The target is the flagellar export chaperone FliS from Nocardioides (possibly one domain of it): MTSMQSNARSAYTQNAVGTASPSTLLVMLFDRLVLDCERGLRATMARDNLEANKQYVHAQSIVSHLQGSLDPEGWSGGRELMALYAYLQRRLIQANVRHDVKVGREVVALTRHLRDTWKRAAQLVDQGAS

The starting antibody Fv, numbered sequentially along its heavy (H:) and light (L:) chains, is: VH: EVQLQQSGPELVKPGASVKMSCKASGYDFTDYNMHWVKQKPGQGLEWIGYIDPKDGETKYNEKFKGKATLTSDKSSSTAYMELSSLTSEDSAVYYCARLEDDSYWGQGTLVTVSA VL: DIVMTQSPATLSVTPGDRVSLSCRASQSILGPIHWYRQKSHESPRLLIKYMSTLESGIPSRFSGSGSGSDFTLSINSVEPEDVGVYYCQNVFMGSYTFGSGTKLEIK

Predicted complex (target, then binder):
Amino acid sequence: MTSMQSNARSAYTQNAVGTASPSTLLVMLFDRLVLDCERGLRATMARDNLEANKQYVHAQSIVSHLQGSLDPEGWSGGRELMALYAYLQRRLIQANVRHDVKVGREVVALTRHLRDTWKRAAQLVDQGAS
Amino acid sequence: EVQLQQSGPELVKPGASVKMSCKASGYDFTDYNMHWVKQKPGQGLEWIGYIDPKDGETKYNEKFKGKATLTSDKSSSTAYMELSSLTSEDSAVYYCARLEDDSYWGQGTLVTVSA
Amino acid sequence: DIVMTQSPATLSVTPGDRVSLSCRASQSILGPIHWYRQKSHESPRLLIKYMSTLESGIPSRFSGSGSGSDFTLSINSVEPEDVGVYYCQNVFMGSYTFGSGTKLEIK
């Protein structure tokens, strides 16, 4: 099995100790990243710059953690994923600093795509374990 | 309701330039990029580039760098595309479009390059 | 830089057939693609955004899937109204390039 889901999962070497599978923890990180971006966008639309900054900075910390956990040479898509994370970091800064709702919508869409991809991969692993 | 209204058809000579317009209504013009798309008769869609009306930043498909120039005017909610050094290969319908998330398209501007 | 190649160029089918339209990127991308349909003499219409999300008003017989460099639009029971040219669109990292197109015809 050399699918994108299997290859991408194997590129992450960190594991949270004690309470959930590595795939479950990764999906939880993506769920929170999406929530941060959605909250950041809503705050920007409401002109609440302090709240937007709080949410987008937290989103950036999640992306930094994902970047730090990824071995970009660990599988054929790793460099592309690292490039996507770098792009996402730049767009998060721009959404926050420029108060830019179209960049905010883009980061929400991209992070939702990432989350949905990894949730689907996690579901396939769980079903295959039976 | 979002509407993108484009300028009328153009008949131009080889070597000339043409500038067409796309007037947006029904949304905040600076909240979305404006894209331009080429379609030759009976052929597929080619993405030309976009402009960010908020600050005038552009991104171009490499194929169209030097051919197309994108500008906008926030006060009139109007995007513009200029095509330079026209040849018969530039004869096409040119669409403006808002492509992020939801998709809205202008009616197209027909450009015919004829000696 | 990324070229999106669609196959087949033309697909002739009978109403009720299940069809799959292929879109291949010239290099592996992680990012999403959109799918459009263009009917004769009309502007393109968005069908599927971000790989698999149906646009409002699009019937559930349409679905999208794929990863890496290979993407698929599926129609599980073609209807006569589905005739037109279908385009994939790369939206990876602010690129918006269209595929070469697949014409869907009813026999």
């Amino acid at each position: 099995m050399t699918s994108m889901q299997s290859n991408a999962r194997s590129a992450y070497t960190q594991n949270a100790v004690g309470t959930a599978s590595p795939s479950t923890l990764l999906v939880m990180l993506f769920d929170r990243l999406v929530l941060d971006c959605e909250r950041g966008l809503r705050a920007t639309m409401a002109r609440d710059n302090l709240e937007a900054n709080k949410q987008y900075v937290h989103a950036q910390s999640i992306v930094s953690h994902l970047q730090g956990s990824l071995d970009p040479e660990g599988w054929s898509g790793g460099r592309e994923l690292m490039a996507l994370y770098a792009y996402l970091q730049r767009r998060l800064i721009q959404a926050n600093v420029r108060h830019d709702v179209k960049v905010g919508r883009e980061v929400v869409a991209l992070t939702r795509h990432l989350r949905d991809t990894w949730k689907r991969a996690a579901q396939l692993v769980d079903q295959g374990a039976s | 309701e979002v509407q993108l209204q484009q300028s009328g058809p153009e008949l131009v000579k080889p070597g000339a330039s043409v500038k067409m317009s796309c007037k947006a209504s029904g949304y905040d013009f600076t909240d979305y990029n404006m894209h331009w798309v080429k379609q030759k008769p009976g052929q597929g869609l080619e993405w030309i580039g976009y402009i960010d009306p908020k600050d005038g930043e552009t991104k171009y498909n490499e194929k169209f760098k030097g051919k197309a120039t994108l500008t906008s005017d926030k006060s009139s909610s109007t995007a513009y595309m200029e095509l330079s050094s026209l040849t018969s290969e530039d004869s096409a319908v040119y669409y403006c479009a808002r492509l992020e998330d939801d998709s809205y398209w202008g009616q197209g501007t027909l450009v015919t390059v004829s000696a | 830089d990324i070229v999106m190649t669609q196959s087949p160029a033309t697909l002739s089918v009978t109403p009720g057939d299940r069809v799959s339209l292929s879109c291949r990127a010239s290099q592996s991308i992680l990012g999403p693609i959109h799918w459009y349909r263009q009917k004769s003499h009309e502007s393109p219409r968005l069908l599927i955004k971000y790989m698999s999300t149906l646009e409002s008003g699009i019937p559930s017989r349409f679905s999208g899937s794929g990863s890496g460099s290979d993407f698929t639009l599926s129609i599980n029971s073609v209807e006569p109204e589905d005739v037109g040219v279908y385009y994939c669109q790369n939206v990876f990292m602010g690129s918006y390039t269209f595929g070469s197109g697949t014409k869907l015809e009813i026999k």

All structures, and all verdicts on whether binding rises, falls or holds, come from computation rather than measurement.

## Step 1: H:31, H:52 and L:92

The substitutions are H:aspartate 31 to tyrosine, H:aspartate 52 to tryptophan and L:phenylalanine 92 to asparagine. The original residues respectively make a backbone hydrogen bond to the target's Arg105, form a salt bridge with its Lys102 and pack on its Leu84 (unprefixed residues are always the target's).

The combination is predicted to be strongly deleterious. No reliable pose emerges, but removing two carboxylates near basic residues is a plausible cause.

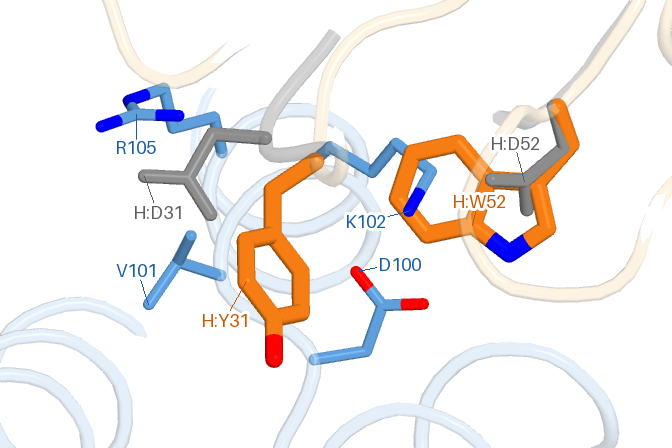
H:Asp52 to Trp and H:Asp31 to Tyr are overlaid on the earlier pose near Lys102 and Arg105, with old side chains gray, new ones orange and target residues blue. These views use one predicted model apiece and draw its polar contacts as dashes; the discussion ignores those that don't recur across predictions.

## Step 2: H:33 and H:54

The starting design remains the template, the best so far, and receives H:asparagine 33 to glutamine and H:lysine 54 to tyrosine. H:Asn33 lies against Lys102, while H:Lys54 hydrogen-bonds to the Arg98 backbone.

The predicted effect is strongly deleterious. The placement is too uncertain for contacts to explain why.

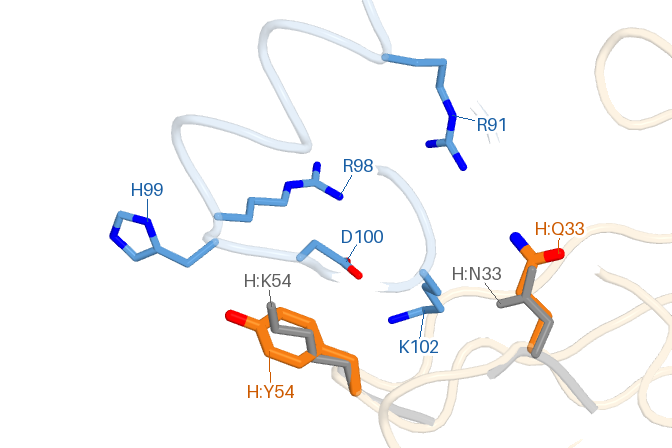
H:Lys54 to Tyr and H:Asn33 to Gln are overlaid on the earlier pose beside Arg91, Arg98 and Lys102.

## Step 3: H:31, H:33 and L:93

This step combines H:aspartate 31 to glycine, H:asparagine 33 to tyrosine and L:methionine 93 to leucine. The heavy-chain residues touch Arg105 and Lys102 respectively; L:Met93, in CDR-L3, rests on Ala83, Leu84 and Tyr87.

The set is predicted to be beneficial and becomes the template. H:Gly31 and L:Leu93 preserve their predecessors' contacts, while H:Tyr33 keeps Lys102 and adds a hydrogen bond to Arg91. That longer reach may offset the loss of the H:Thr30–Lys102 hydrogen bond and H:Asp55–Arg98 salt bridge, though no substitution is isolated.

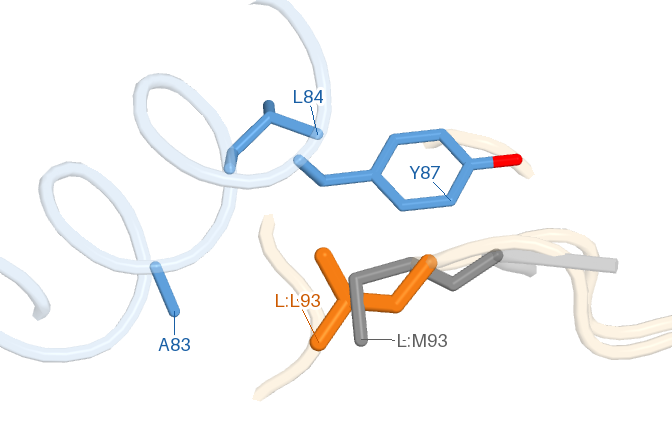
L:Met93 to Leu is shown with Ala83, Leu84 and Tyr87.

## Step 4: H:31 and L:94

Next come H:glycine 31 to glutamate and L:glycine 94 to glutamine. H:Gly31 makes the backbone bond to Arg105, and L:Gly94 only grazes Tyr87.

This pair is predicted to be deleterious. The Arg105 bond persists, but L:Gln94 merely brushes Tyr87, Arg91 and Glu106, and H:Lys54 loses its bond to Arg98. The added side chains apparently offer little in return.

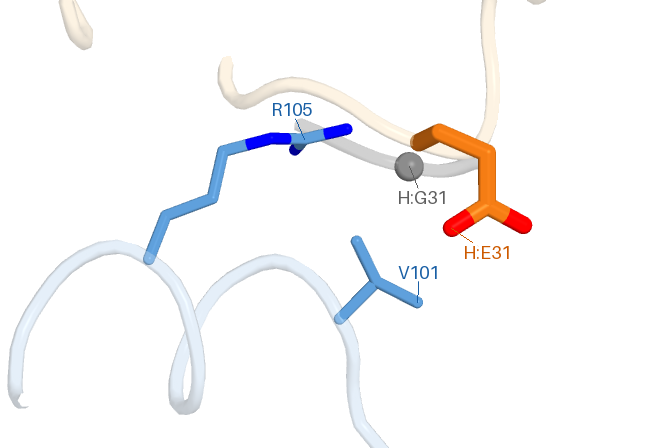
H:Gly31 to Glu is shown with Val101 and Arg105.

## Step 5: L:50 and L:94

L:tyrosine 50 to tryptophan accompanies L:glycine 94 to proline. The CDR-L2 tyrosine covers Ala109 and His113, whereas the glycine skims Tyr87.

A deleterious effect is predicted. L:Trp50 retains only Ala109 and L:Pro94 has no stable contact, although L:Pro32 now meets His113. The larger ring may fit this helix less well, or proline may strain CDR-L3.

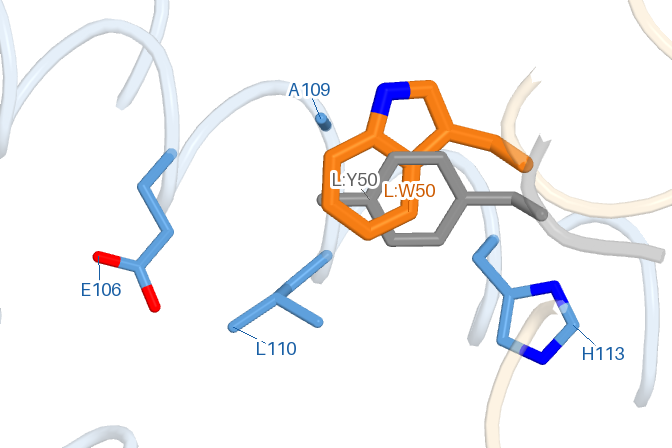
L:Tyr50 to Trp is shown with Ala109, Leu110 and His113.

## Step 6: L:30, L:92 and L:93

The substitutions are L:leucine 30 to proline, L:phenylalanine 92 to valine and L:leucine 93 to serine. Together the old residues cover Glu80, Leu81, Ala83, Leu84 and Tyr87, and L:Leu30 makes a backbone hydrogen bond to His113.

The trio is predicted to be strongly deleterious. The pose shifts and that bond disappears; L:Val92 packs on Tyr87, but L:Pro30 and L:Ser93 make only glancing contacts. Shrinking three hydrophobic side chains probably leaves this helical face poorly covered.

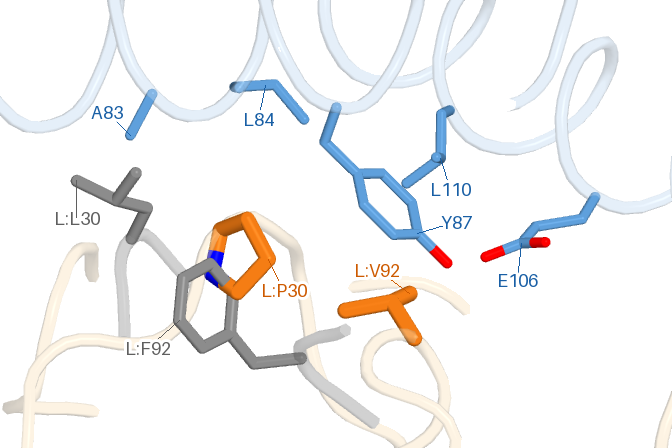
L:Leu30 to Pro and L:Phe92 to Val are shown near Ala83, Leu84 and Tyr87, with the old binder laid onto the new pose.

## Step 7: H:33, L:50 and L:94

H:tyrosine 33 to valine joins L:tyrosine 50 to serine and L:glycine 94 to valine. H:Tyr33 engages Arg91 and Lys102, L:Tyr50 covers Ala109 and His113, and L:Gly94 lies close to Tyr87.

The change is predicted to be strongly deleterious, with no dependable pose. Removing an aromatic contact from each chain may be responsible.

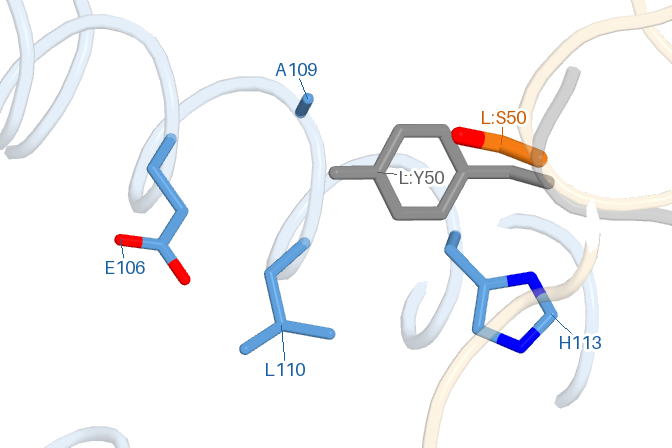
L:Tyr50 to Ser is overlaid on the earlier pose beside Ala109 and His113.

## Step 8: H:33 and L:93

H:tyrosine 33 to valine is now paired with L:leucine 93 to isoleucine. The tyrosine spans Arg91 and Lys102; the leucine sits on Ala83, Leu84 and Tyr87.

The prediction is strongly deleterious. L:Ile93 keeps the same partners, but H:Val33 touches only Lys102, and a new H:Glu100–Arg105 salt bridge does not compensate. The missing Arg91 bond is a likely contributor, though isoleucine's branching could also matter.

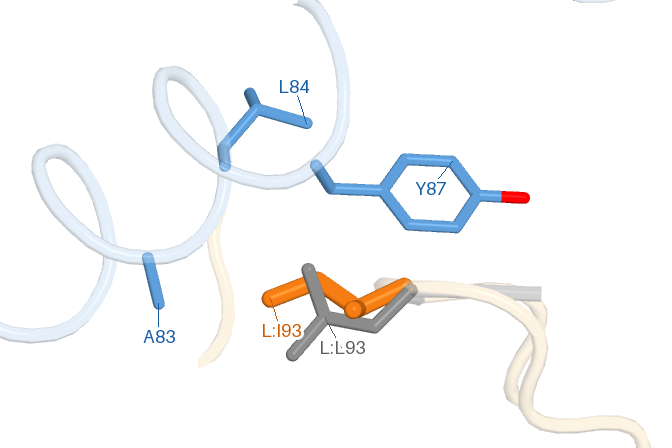
L:Leu93 to Ile is shown with Ala83, Leu84 and Tyr87.

## Step 9: L:50 and L:94

This step makes L:tyrosine 50 to methionine, where the ring lies on Ala109 and His113, and L:glycine 94 to isoleucine, at the edge of Tyr87.

These substitutions are predicted to be strongly deleterious. L:Met50 keeps only Ala109. L:Ile94 packs on Tyr87, but L:Phe92 loses Glu80 and L:Leu93 loses Ala83, suggesting that added bulk displaces its neighbours in the loop.

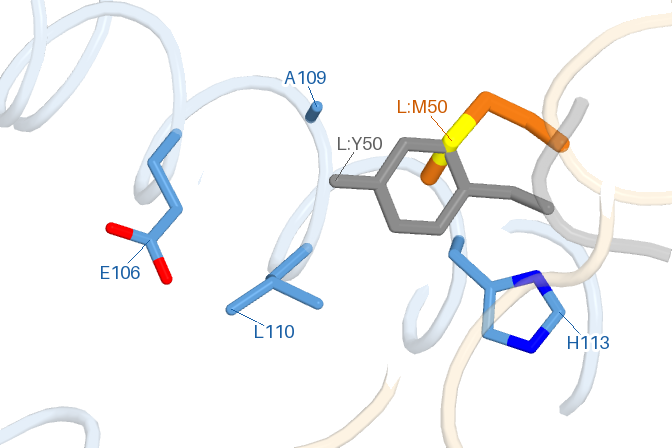
L:Tyr50 to Met is shown with Ala109, Leu110 and His113.

## Step 10: H:33, L:30 and L:50

The template receives H:tyrosine 33 to tryptophan, L:leucine 30 to methionine and L:tyrosine 50 to serine. The old residues respectively contact Arg91 and Lys102; Glu80, Leu81, Leu84 and His113; and Ala109 and His113.

The result is predicted to be deleterious. H:Trp33 gains Val103 but loses the Arg91 bond, L:Met30 trades Leu84 for Trp75, and L:Ser50 has no lasting contact. The new packing apparently cannot replace what is lost.

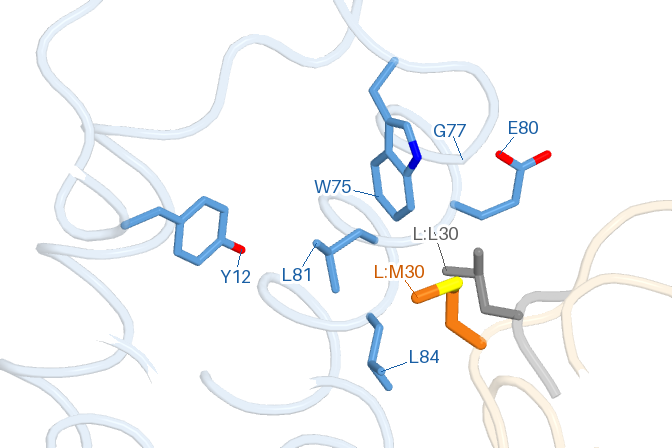
L:Leu30 to Met is shown with Trp75, Glu80, Leu81 and Leu84.

## Step 11: L:30 and L:93

Here the substitutions are L:leucine 30 to isoleucine and L:leucine 93 to proline. Both leucines touch Leu84; the first also meets Glu80, Leu81 and His113, the second Ala83 and Tyr87.

The pair is predicted to be deleterious. L:Ile30 loses Leu81 and the His113 bond, and L:Pro93 keeps only Tyr87. Although L:Phe92 gains packing, the heavy chain loses links to Arg91 and Arg98. Side-chain shape thus seems to matter, even among nonpolar residues.

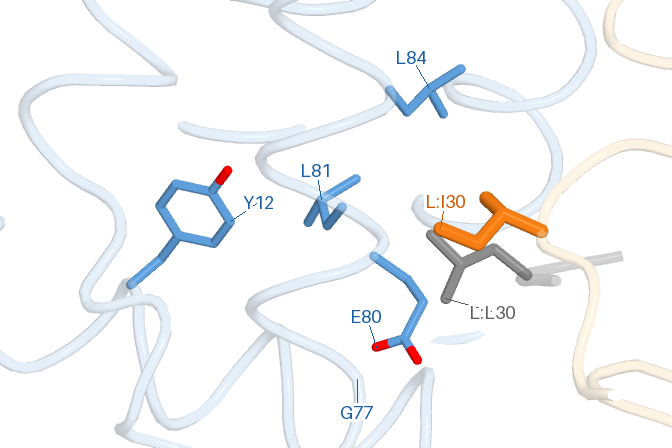
L:Leu30 to Ile is shown with Glu80, Leu81 and Leu84.

## Step 12: H:32 and H:52

H:tyrosine 32 to methionine is combined with H:aspartate 52 to glycine. The tyrosine lies against Arg105; the aspartate pairs with Lys102, close to the like-charged Asp100.

A strongly deleterious effect is predicted, and no pose is trustworthy. As in step 1, the carboxylate facing Lys102 is gone, hinting that its salt bridge outweighs any repulsion from Asp100.

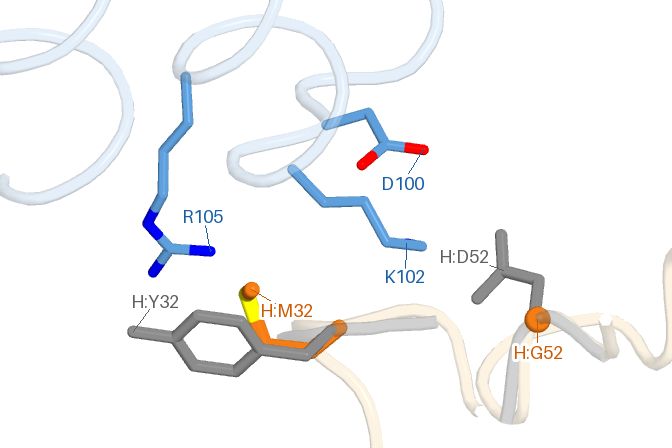
H:Asp52 to Gly and H:Tyr32 to Met are overlaid on the earlier pose beside Asp100, Lys102 and Arg105.

## Step 13: H:31 and L:32

This step pairs H:glycine 31 to glutamate with L:proline 32 to leucine. The glycine makes its backbone bond to Arg105, and the CDR-L1 proline only brushes His113.

The combination is predicted to be strongly beneficial and becomes the template. L:Leu32 packs on Leu84, Leu110 and His113, while L:Phe92 gives up Leu84 and L:Met51 gives up His113. H:Glu31 keeps the backbone bond despite lying near Asp100, and the H:Asp55–Arg98 salt bridge returns.

Filling a hydrophobic space between helices is a plausible explanation, especially since H:Glu31 also appears in the deleterious step 4. Neither substitution is tested alone, however.

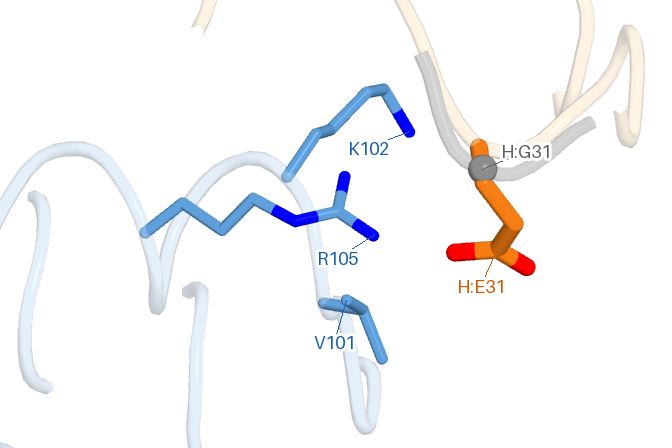
H:Gly31 to Glu is shown with Val101, Lys102 and Arg105.

## Step 14: H:33, L:30 and L:94

The substitutions are H:tyrosine 33 to arginine, L:leucine 30 to aspartate and L:glycine 94 to asparagine. H:Tyr33 contacts Arg91 and Lys102; L:Leu30 meets Glu80, Leu81, Leu84 and His113; L:Gly94 grazes Tyr87 and Glu106.

This set is predicted to be strongly deleterious. H:Arg33 puts positive charge beside Arg91, and L:Asp30 loses Glu80 and Leu81 while gaining Met4. Repulsion and a carboxylate against nonpolar residues probably outweigh the new packing of L:Asn94 on Tyr87.

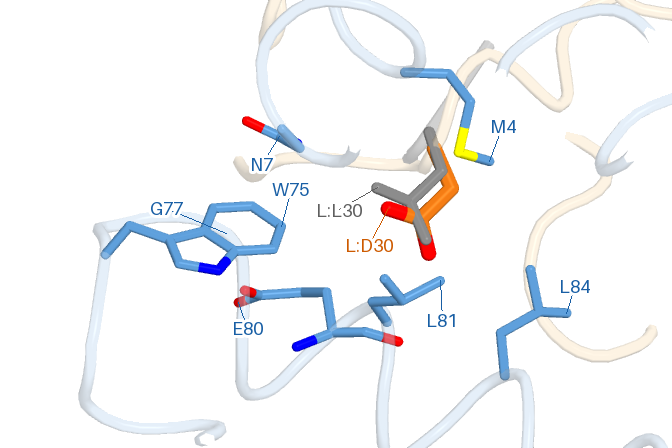
L:Leu30 to Asp is shown with Met4, Glu80, Leu81 and Leu84.

## Step 15: L:30 and L:50

L:leucine 30 to serine accompanies L:tyrosine 50 to glutamine. The leucine covers Glu80, Leu81 and Leu84 and bonds to His113; the tyrosine now rests on Ala109.

The predicted effect is deleterious. L:Ser30 keeps the backbone bond but packs only on Met4. L:Gln50 hydrogen-bonds to the Ala109 backbone and touches His113, while H:Asp55 loses Arg98. One extra hydrogen bond seems insufficient to repay these losses.

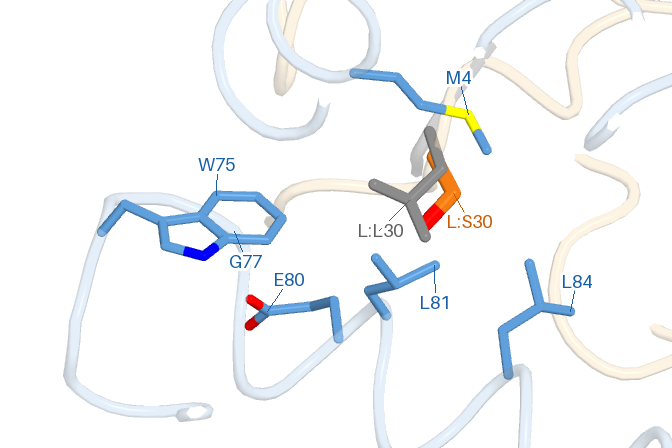
L:Leu30 to Ser is shown with Met4, Glu80, Leu81 and Leu84.

## The resulting design

The best design, from step 13, carries H:Glu31, H:Tyr33, L:Leu32 and L:Leu93. Together these are predicted to be strongly beneficial relative to the start, and the interface is modelled with confidence.

Its sequence is: VH: EVQLQQSGPELVKPGASVKMSCKASGYDFTEYYMHWVKQKPGQGLEWIGYIDPKDGETKYNEKFKGKATLTSDKSSSTAYMELSSLTSEDSAVYYCARLEDDSYWGQGTLVTVSA VL: DIVMTQSPATLSVTPGDRVSLSCRASQSILGLIHWYRQKSHESPRLLIKYMSTLESGIPSRFSGSGSGSDFTLSINSVEPEDVGVYYCQNVFLGSYTFGSGTKLEIK

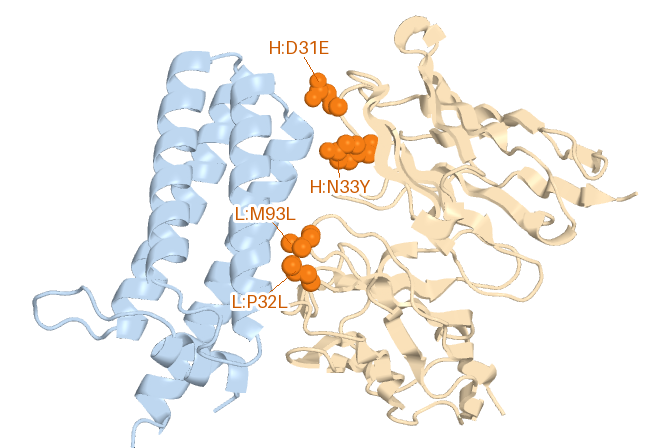
The final complex shows the target in pale blue, the binder in pale orange and side chains differing from the start as orange spheres.

## What the predictions favor

On the target's basic patch, the predictions favor carboxylates and tyrosines. H:Asp52 pairs with Lys102, H:Asp55 and H:Glu57 with Arg98, and H:Asp101 with Arg105. H:Tyr32 engages Arg105, and H:Tyr33 both packs on Lys102 and hydrogen-bonds to Arg91. The bond from H:31 to Arg105 survives with aspartate, glycine or glutamate.

On the neighbouring helical face, they favor leucines at L:30, L:32 and L:93, clustered around Leu84 and extending to Leu81, Tyr87, Leu110 and His113. L:Tyr50 on Ala109 and L:Phe92 on Glu80 complete the cover.

The changes to avoid appear to be small or polar residues in that cluster, positive charge beside Arg91, removal of H:Asp52 or the interface tyrosines, and replacement of L:Gly94. Because substitutions always come in groups, these preferences are inferred from combinations.